# Antibody replacements against an integration host factor-like protein

The target was an integration host factor-like helix-two turn-helix domain-containing protein, and the binder was an antibody Fv. The site spanned several helices and neighboring loops, mixing charged and hydrophobic side chains.

Target sequence: MSPAANSPTKHTAAPERSLNQRMDALQKANVIRTRRAQLKRDLKAGRVSIHQLLLEPPEFLETAKVFDMLLAVPKYGRVKANKILQTCRISPSKTIGGLSDRQRAELVGMLRK

Starting Fv: VH: QVQLQESGPGLVKPSETLSLTCTVSGFSVSNATLHWVRQAPGKGLEWLGVIYKRGYTDYNTPFTSRLTISVDTSKNQFSLKLSSVTAADTAVYYCARSKYHIIDHWGQGTLVTVSS VL: EIVLTQSPDFQSVTPKEKVTITCRASQSVSNSLHWYQQKPDQSPKLLIKHANQLMSGIPSRFSGSGSGTDFTLTINSLEAEDAATYYCQQSLILPYTFGQGTKLEIK

The two are predicted to dock like this:
Amino acid sequence: MSPAANSPTKHTAAPERSLNQRMDALQKANVIRTRRAQLKRDLKAGRVSIHQLLLEPPEFLETAKVFDMLLAVPKYGRVKANKILQTCRISPSKTIGGLSDRQRAELVGMLRK
Amino acid sequence: QVQLQESGPGLVKPSETLSLTCTVSGFSVSNATLHWVRQAPGKGLEWLGVIYKRGYTDYNTPFTSRLTISVDTSKNQFSLKLSSVTAADTAVYYCARSKYHIIDHWGQGTLVTVSS
Amino acid sequence: EIVLTQSPDFQSVTPKEKVTITCRASQSVSNSLHWYQQKPDQSPKLLIKHANQLMSGIPSRFSGSGSGTDFTLTINSLEAEDAATYYCQQSLILPYTFGQGTKLEIK
């Protein structure tokens, strides 16, 4: 197989590594966005329960905000989701992966009924 | 190297409690999601229940009154107790681990026969 | 509860042939459908997760497709070692459920 013609200058190696790094990051971000969007559709349709996601979050969900995931569930509007978080003493900016054991247990207890 | 191994009596009398232990290695039961699944001879797989790393459980509906799944962190084990057994509970019992909602490791299975 | 129905229940197959096994869910499971292989007297082994993601160490002759309610496991060029029972399983909604199984035998 013919080797790709490498750069005529020393700058070519650095741009090629940088491009590959950027493409890898973009592909990973796109996979995360796509999987989260599908999960939100599943929550909206009732195909998956929010408490199961909180008990065993998928890896792609760890940096998602708890508030945003609650809003995907049809019975929780912005007011009710804020009230749930306030009751559990959870910041509106808290991520799924950032929940303490206490926060996760209280939230799951409220949502499981 | 993740490993799960079931242990317990192979014969249980009707109306008694079936009790099994799963000993795990390569991970801590305190950081895992763990399942029991069974398979009656010549039949398919039946999910019994799950215990999450924080001690919450979910059981398959027919077993909610008879099934208990628990964890012993100090021994790195989790267990199954199924009360009031009948011949219908005769099966190979598997313990298993899941990650991200996917069961990816299974024990070798242990046959439990319910017979007088 | 979500019922998974596999087809066929049983198939006797000549080596090197293509085998297709279907799994139909009673309601959408999105892509939360997984395939397991169980050889006689062994525990199940995860082949494919999320409908089409082949697990490490599984031969490339195995592939999966589908989403929603209709799923297919394909074995291209069957090998003798592939004689086993195959199960689909959904993990979207508790309780987790398995298909009834498809037993493949070599002629």

Binder residues are labelled heavy or light and numbered sequentially along each chain. In the starting model, heavy T33, Y52, S98, Y100 and H101 gathered around target E56, while light CDR3 lay against target R47 and Q52. All structures and effects on binding reported here were computed, not measured.

## Heavy Y56L + Y100H

Heavy Y56L + Y100H was predicted to be tolerated, ranking about level with the starting Fv, which remained the parent. Leucine kept contact with target L55 and V108 but lost tyrosine's hydrogen bond to the A105 backbone. Histidine gave up target P58 and hydrogen-bonded to E62, while light N31 bonded to target R35. Gains and losses may have cancelled.

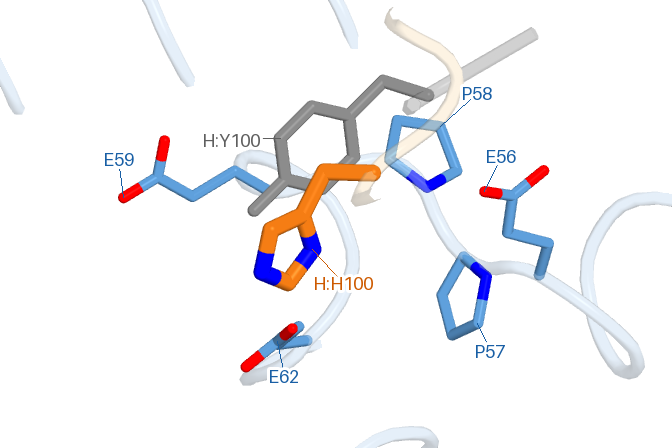
Heavy Y100H, with the old side chain gray, the new one orange, and target E56, P58, E59 and E62 blue. Only one of the repeated predictions is pictured each time, with dashes for its possible hydrogen bonds; the text goes by what most predictions agree on, which may be fewer bonds.

## Heavy S98N

Heavy S98N ranked far lower than the parent. This CDR3 serine had hydrogen-bonded to target E56. The mutant could not be placed reliably, but the longer amide plausibly did not fit where the hydroxyl had.

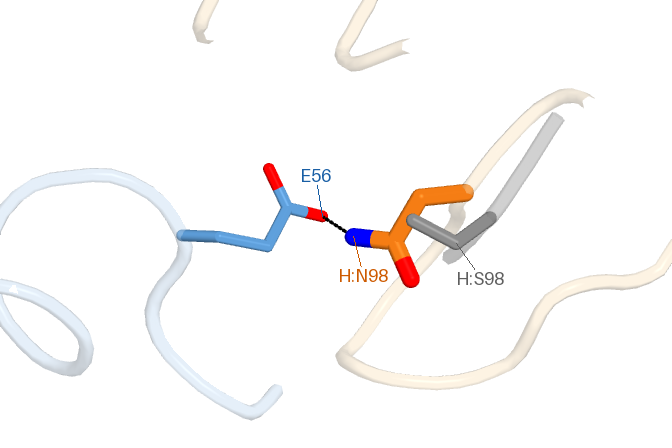
Heavy S98N beside target E56.

## Light I93W

Light I93W was predicted to be severely damaging. The CDR3 isoleucine had rested against target R47. No dependable complex emerged with tryptophan, whose rings may have been too large for the space.

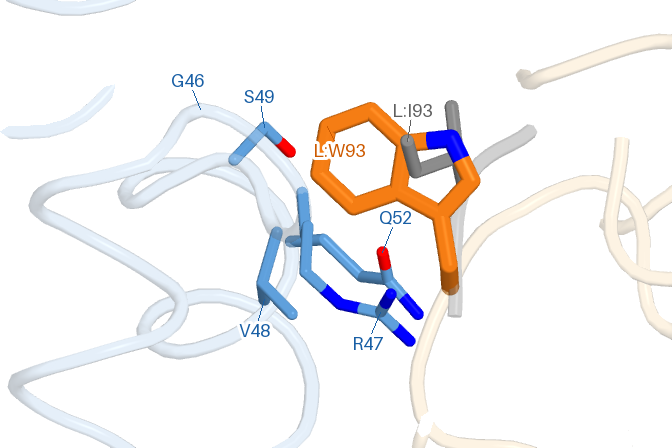
Light I93W with target R47, V48 and Q52.

## Heavy H101Y

Heavy H101Y underperformed in silico. The CDR3 histidine had contacted target Q52 and hydrogen-bonded to E56 through both backbone and side chain. Tyrosine's placement was uncertain; its rigid ring may have held the hydroxyl away from the target backbone.

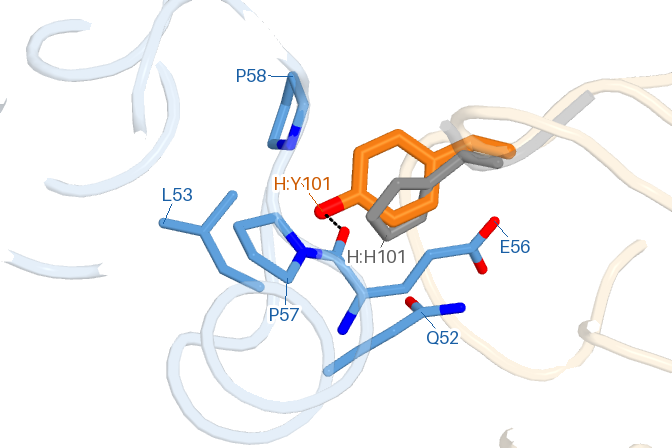
Heavy H101Y near target Q52, E56 and P58.

## Heavy Y56I

Heavy Y56I was predicted to strengthen binding and became the parent. In CDR2, isoleucine retained target L55 but gave up V108 and the bond to A105, while heavy Y100 gained a hydrogen bond to target E62. A compact, branched side chain may have let the loops settle better. Leucine had been tried only in a pair, preventing a direct comparison.

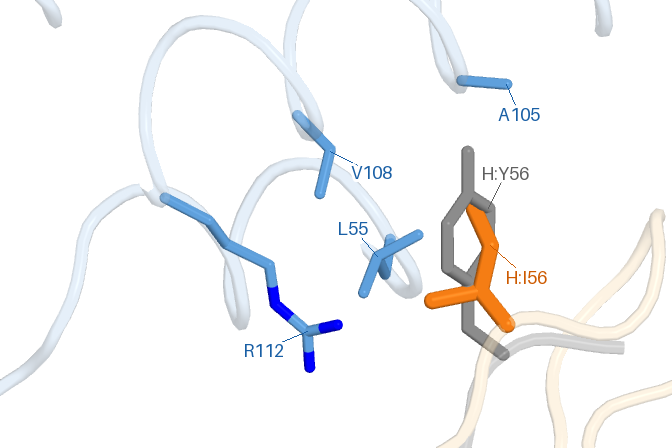
Heavy Y56I with target L55, A105 and V108.

## Heavy K99G

The predicted effect of heavy K99G was strongly negative. Lysine had only grazed target E56, so its contacts did not explain the drop, and the mutant gave no trustworthy model. Glycine may have loosened CDR3.

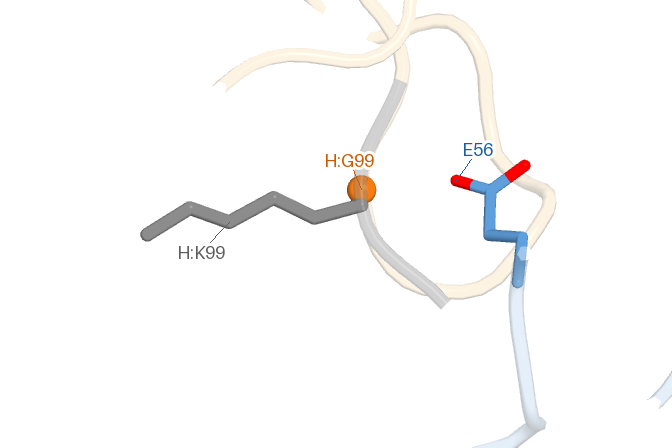
Heavy K99G next to target E56.

## Light L92K

Light L92K was predicted to weaken binding greatly. In this parent, the CDR3 leucine only brushed target D42, V48 and Q52. The mutant's orientation was unresolved, though a charge may have been costly beside hydrophobic V48.

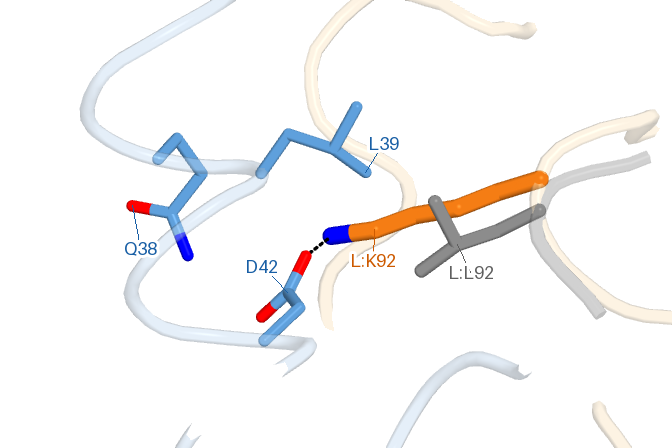
Light L92K with target Q38, L39 and D42.

## Light L92N

Light L92N ranked lower than the parent. Asparagine kept faint contact with target D42 and V48 but not Q52. This small difference explained little, although the lysine and asparagine results together suggested a preference for a nonpolar side chain.

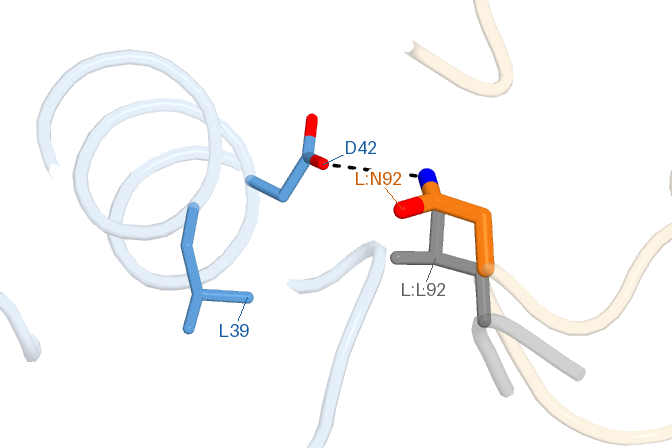
Light L92N near target L39 and D42.

## Light I93F

Light I93F underperformed by a wide margin in silico. Isoleucine had lain against target R47 and V48, whereas the phenylalanine mutant could not be positioned with confidence. As with tryptophan, aromatic bulk was a likely cause.

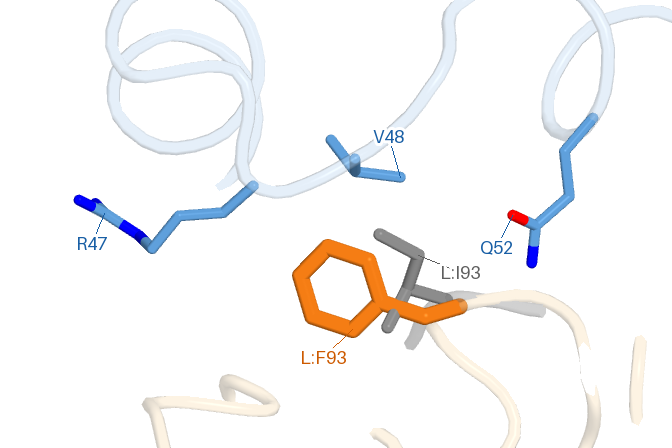
Light I93F beside target R47, V48 and Q52.

## Light I93S

Light I93S outperformed the parent in silico and was carried forward. Close contact with target R47 and V48 gave way to glancing contact with R47 and Q52. Light S30 gained a hydrogen bond to target D42, while heavy Y100 lost its packing against target E62. The smaller residue may have let the light chain seat better, consistent with both aromatic results.

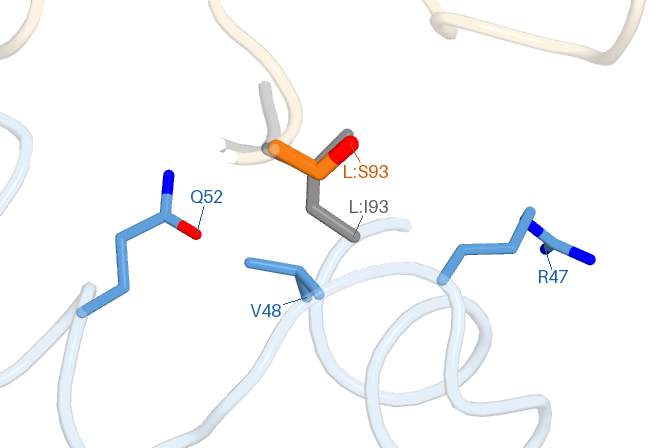
Light I93S with target R47, V48 and Q52.

## Heavy D58N

Heavy D58N was predicted to be advantageous and joined the parent. The CDR2 aspartate's salt bridge to target R112 disappeared, as did the heavy T57 backbone bond to that arginine, and asparagine merely skimmed target Q52. However, heavy Y100 regained target E62 and light H50 met target R35. Releasing R112 perhaps allowed a better fit elsewhere.

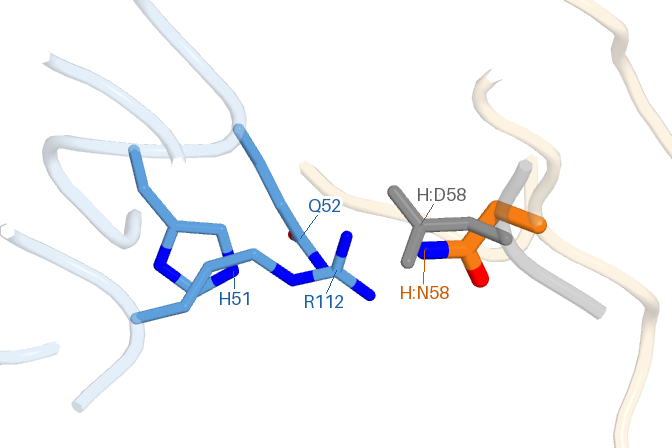
Heavy D58N near target H51, Q52 and R112.

## Heavy R54E

Heavy R54E had a negative predicted effect. The CDR2 arginine had leaned on target D101. Glutamate formed a salt bridge with target R104 but sat close to acidic D101, and heavy K53 ended up near that same arginine. These like-charge pairings probably outweighed the new bridge.

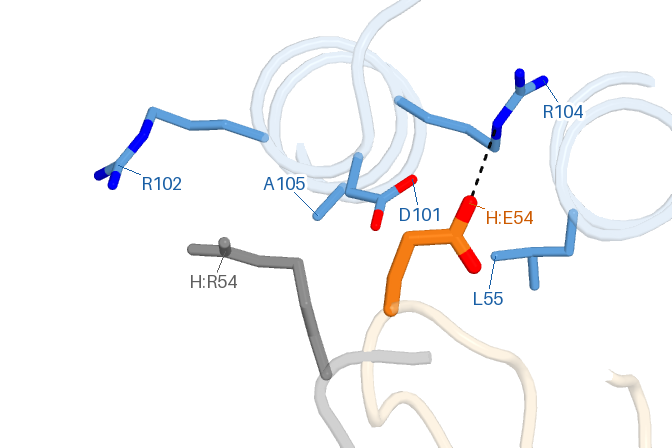
Heavy R54E with target D101, R104 and A105.

## Heavy T33K

Heavy T33K ranked much lower than the parent. The CDR1 threonine had sat against target E56, and no reliable arrangement was found for lysine. Despite its complementary charge, it was probably too long for this crowded spot.

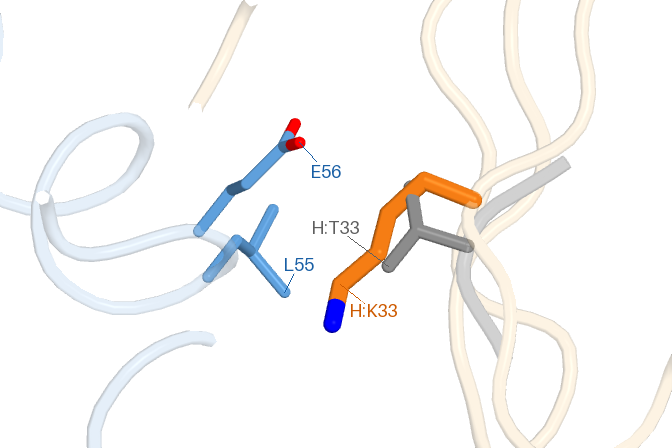
Heavy T33K beside target L55 and E56.

## Heavy H101R + light S28R

Heavy H101R + light S28R was predicted to strengthen binding, and both replacements were kept. In the parent, histidine had touched target P58 and bonded to E56 through its own backbone. Heavy R101 preserved these contacts, hydrogen-bonded to the backbone of target Q52 and E56, and lay along L53 and P57.

Light R28 pressed against target R47 despite their like charges, where serine had hardly reached. Light L92 gained contact with target D42, and light S30 lost target Q38. The heavy arginine's network looked favorable, but neither replacement was tested alone.

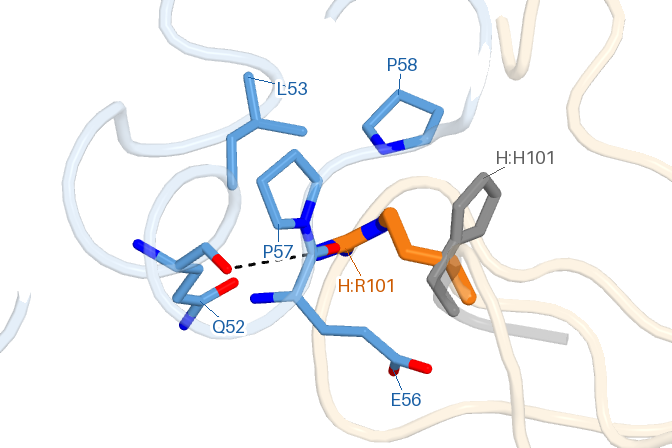
Heavy H101R among target Q52, L53, E56, P57 and P58.

## Heavy R101K + light L92F

Heavy R101K + light L92F underperformed the parent in silico. Lysine stayed on target E56 but lost arginine's bonds to the target backbone and its wider packing. Phenylalanine added target R47 to leucine's contacts. Light R28 gained a salt bridge to target D42, but light S30 and L94 lost hydrogen bonds, and heavy R54 left target A105. The lost bonds may have mattered, though either replacement could have been responsible.

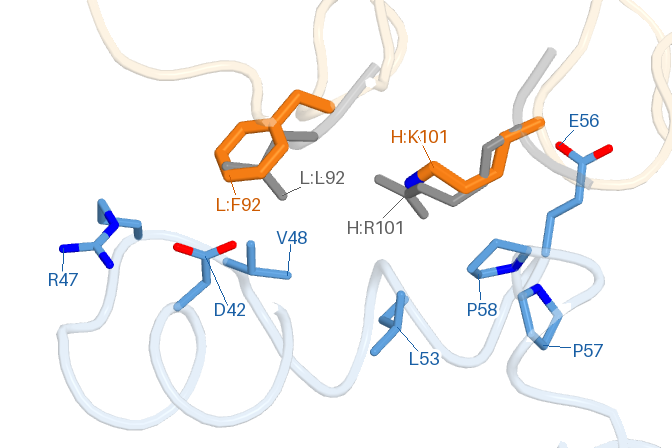
Heavy R101K + light L92F with target D42, R47, V48, E56 and P58.

## Heavy Y100I

Heavy Y100I was predicted to weaken binding and was not kept. Isoleucine preserved the backbone bond to target E56 and contact with P58 and E59, but not E62. Tyrosine's longer reach appeared useful.

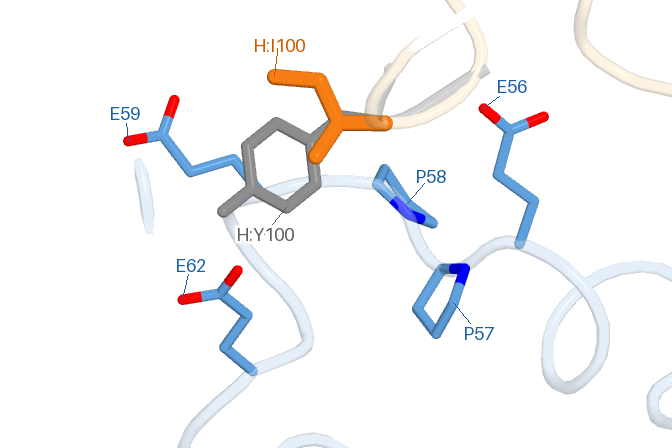
Heavy Y100I near target E56, P58, E59 and E62.

## The final design and what the predictions favored

The best design combined heavy Y56I + D58N + H101R with light S28R + I93S. It ranked far higher than the start, and its interface was predicted with confidence.

Final Fv: VH: QVQLQESGPGLVKPSETLSLTCTVSGFSVSNATLHWVRQAPGKGLEWLGVIYKRGITNYNTPFTSRLTISVDTSKNQFSLKLSSVTAADTAVYYCARSKYRIIDHWGQGTLVTVSS VL: EIVLTQSPDFQSVTPKEKVTITCRASQRVSNSLHWYQQKPDQSPKLLIKHANQLMSGIPSRFSGSGSGTDFTLTINSLEAEDAATYYCQQSLSLPYTFGQGTKLEIK

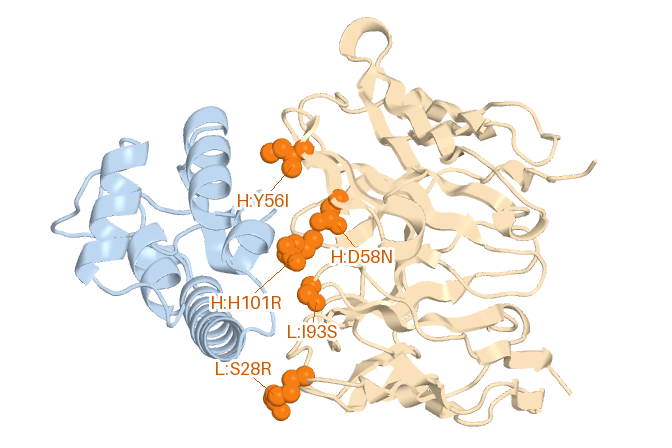
The final complex, with the target pale blue, the binder pale orange, and side chains differing from the start as orange spheres.

The predictions favored a binder centered on target E56, enclosed by small heavy T33 and S98, aromatic heavy Y52, and the backbone of heavy residues 99 to 101. They preferred tyrosine over isoleucine at heavy 100, reaching toward target E62. Arginine at heavy 101, favored together with light R28, bonded to the target backbone.

Around this center, the models favored isoleucine at heavy 56 against target L55, neutral asparagine at heavy 58, and basic heavy K53 and R54 facing target D101. The light chain did best with leucine at 92 beside target V48 and a small serine at 93, while light S30 and L94 hydrogen-bonded to target D42 and Q52, respectively.

The predictions argued against longer side chains at heavy 33 and 98, glycine at heavy 99, an acid at heavy 54, tyrosine at heavy 101, polar residues at light 92 and aromatics at light 93. Fit around target E56 appeared to matter more than simply pairing opposite charges.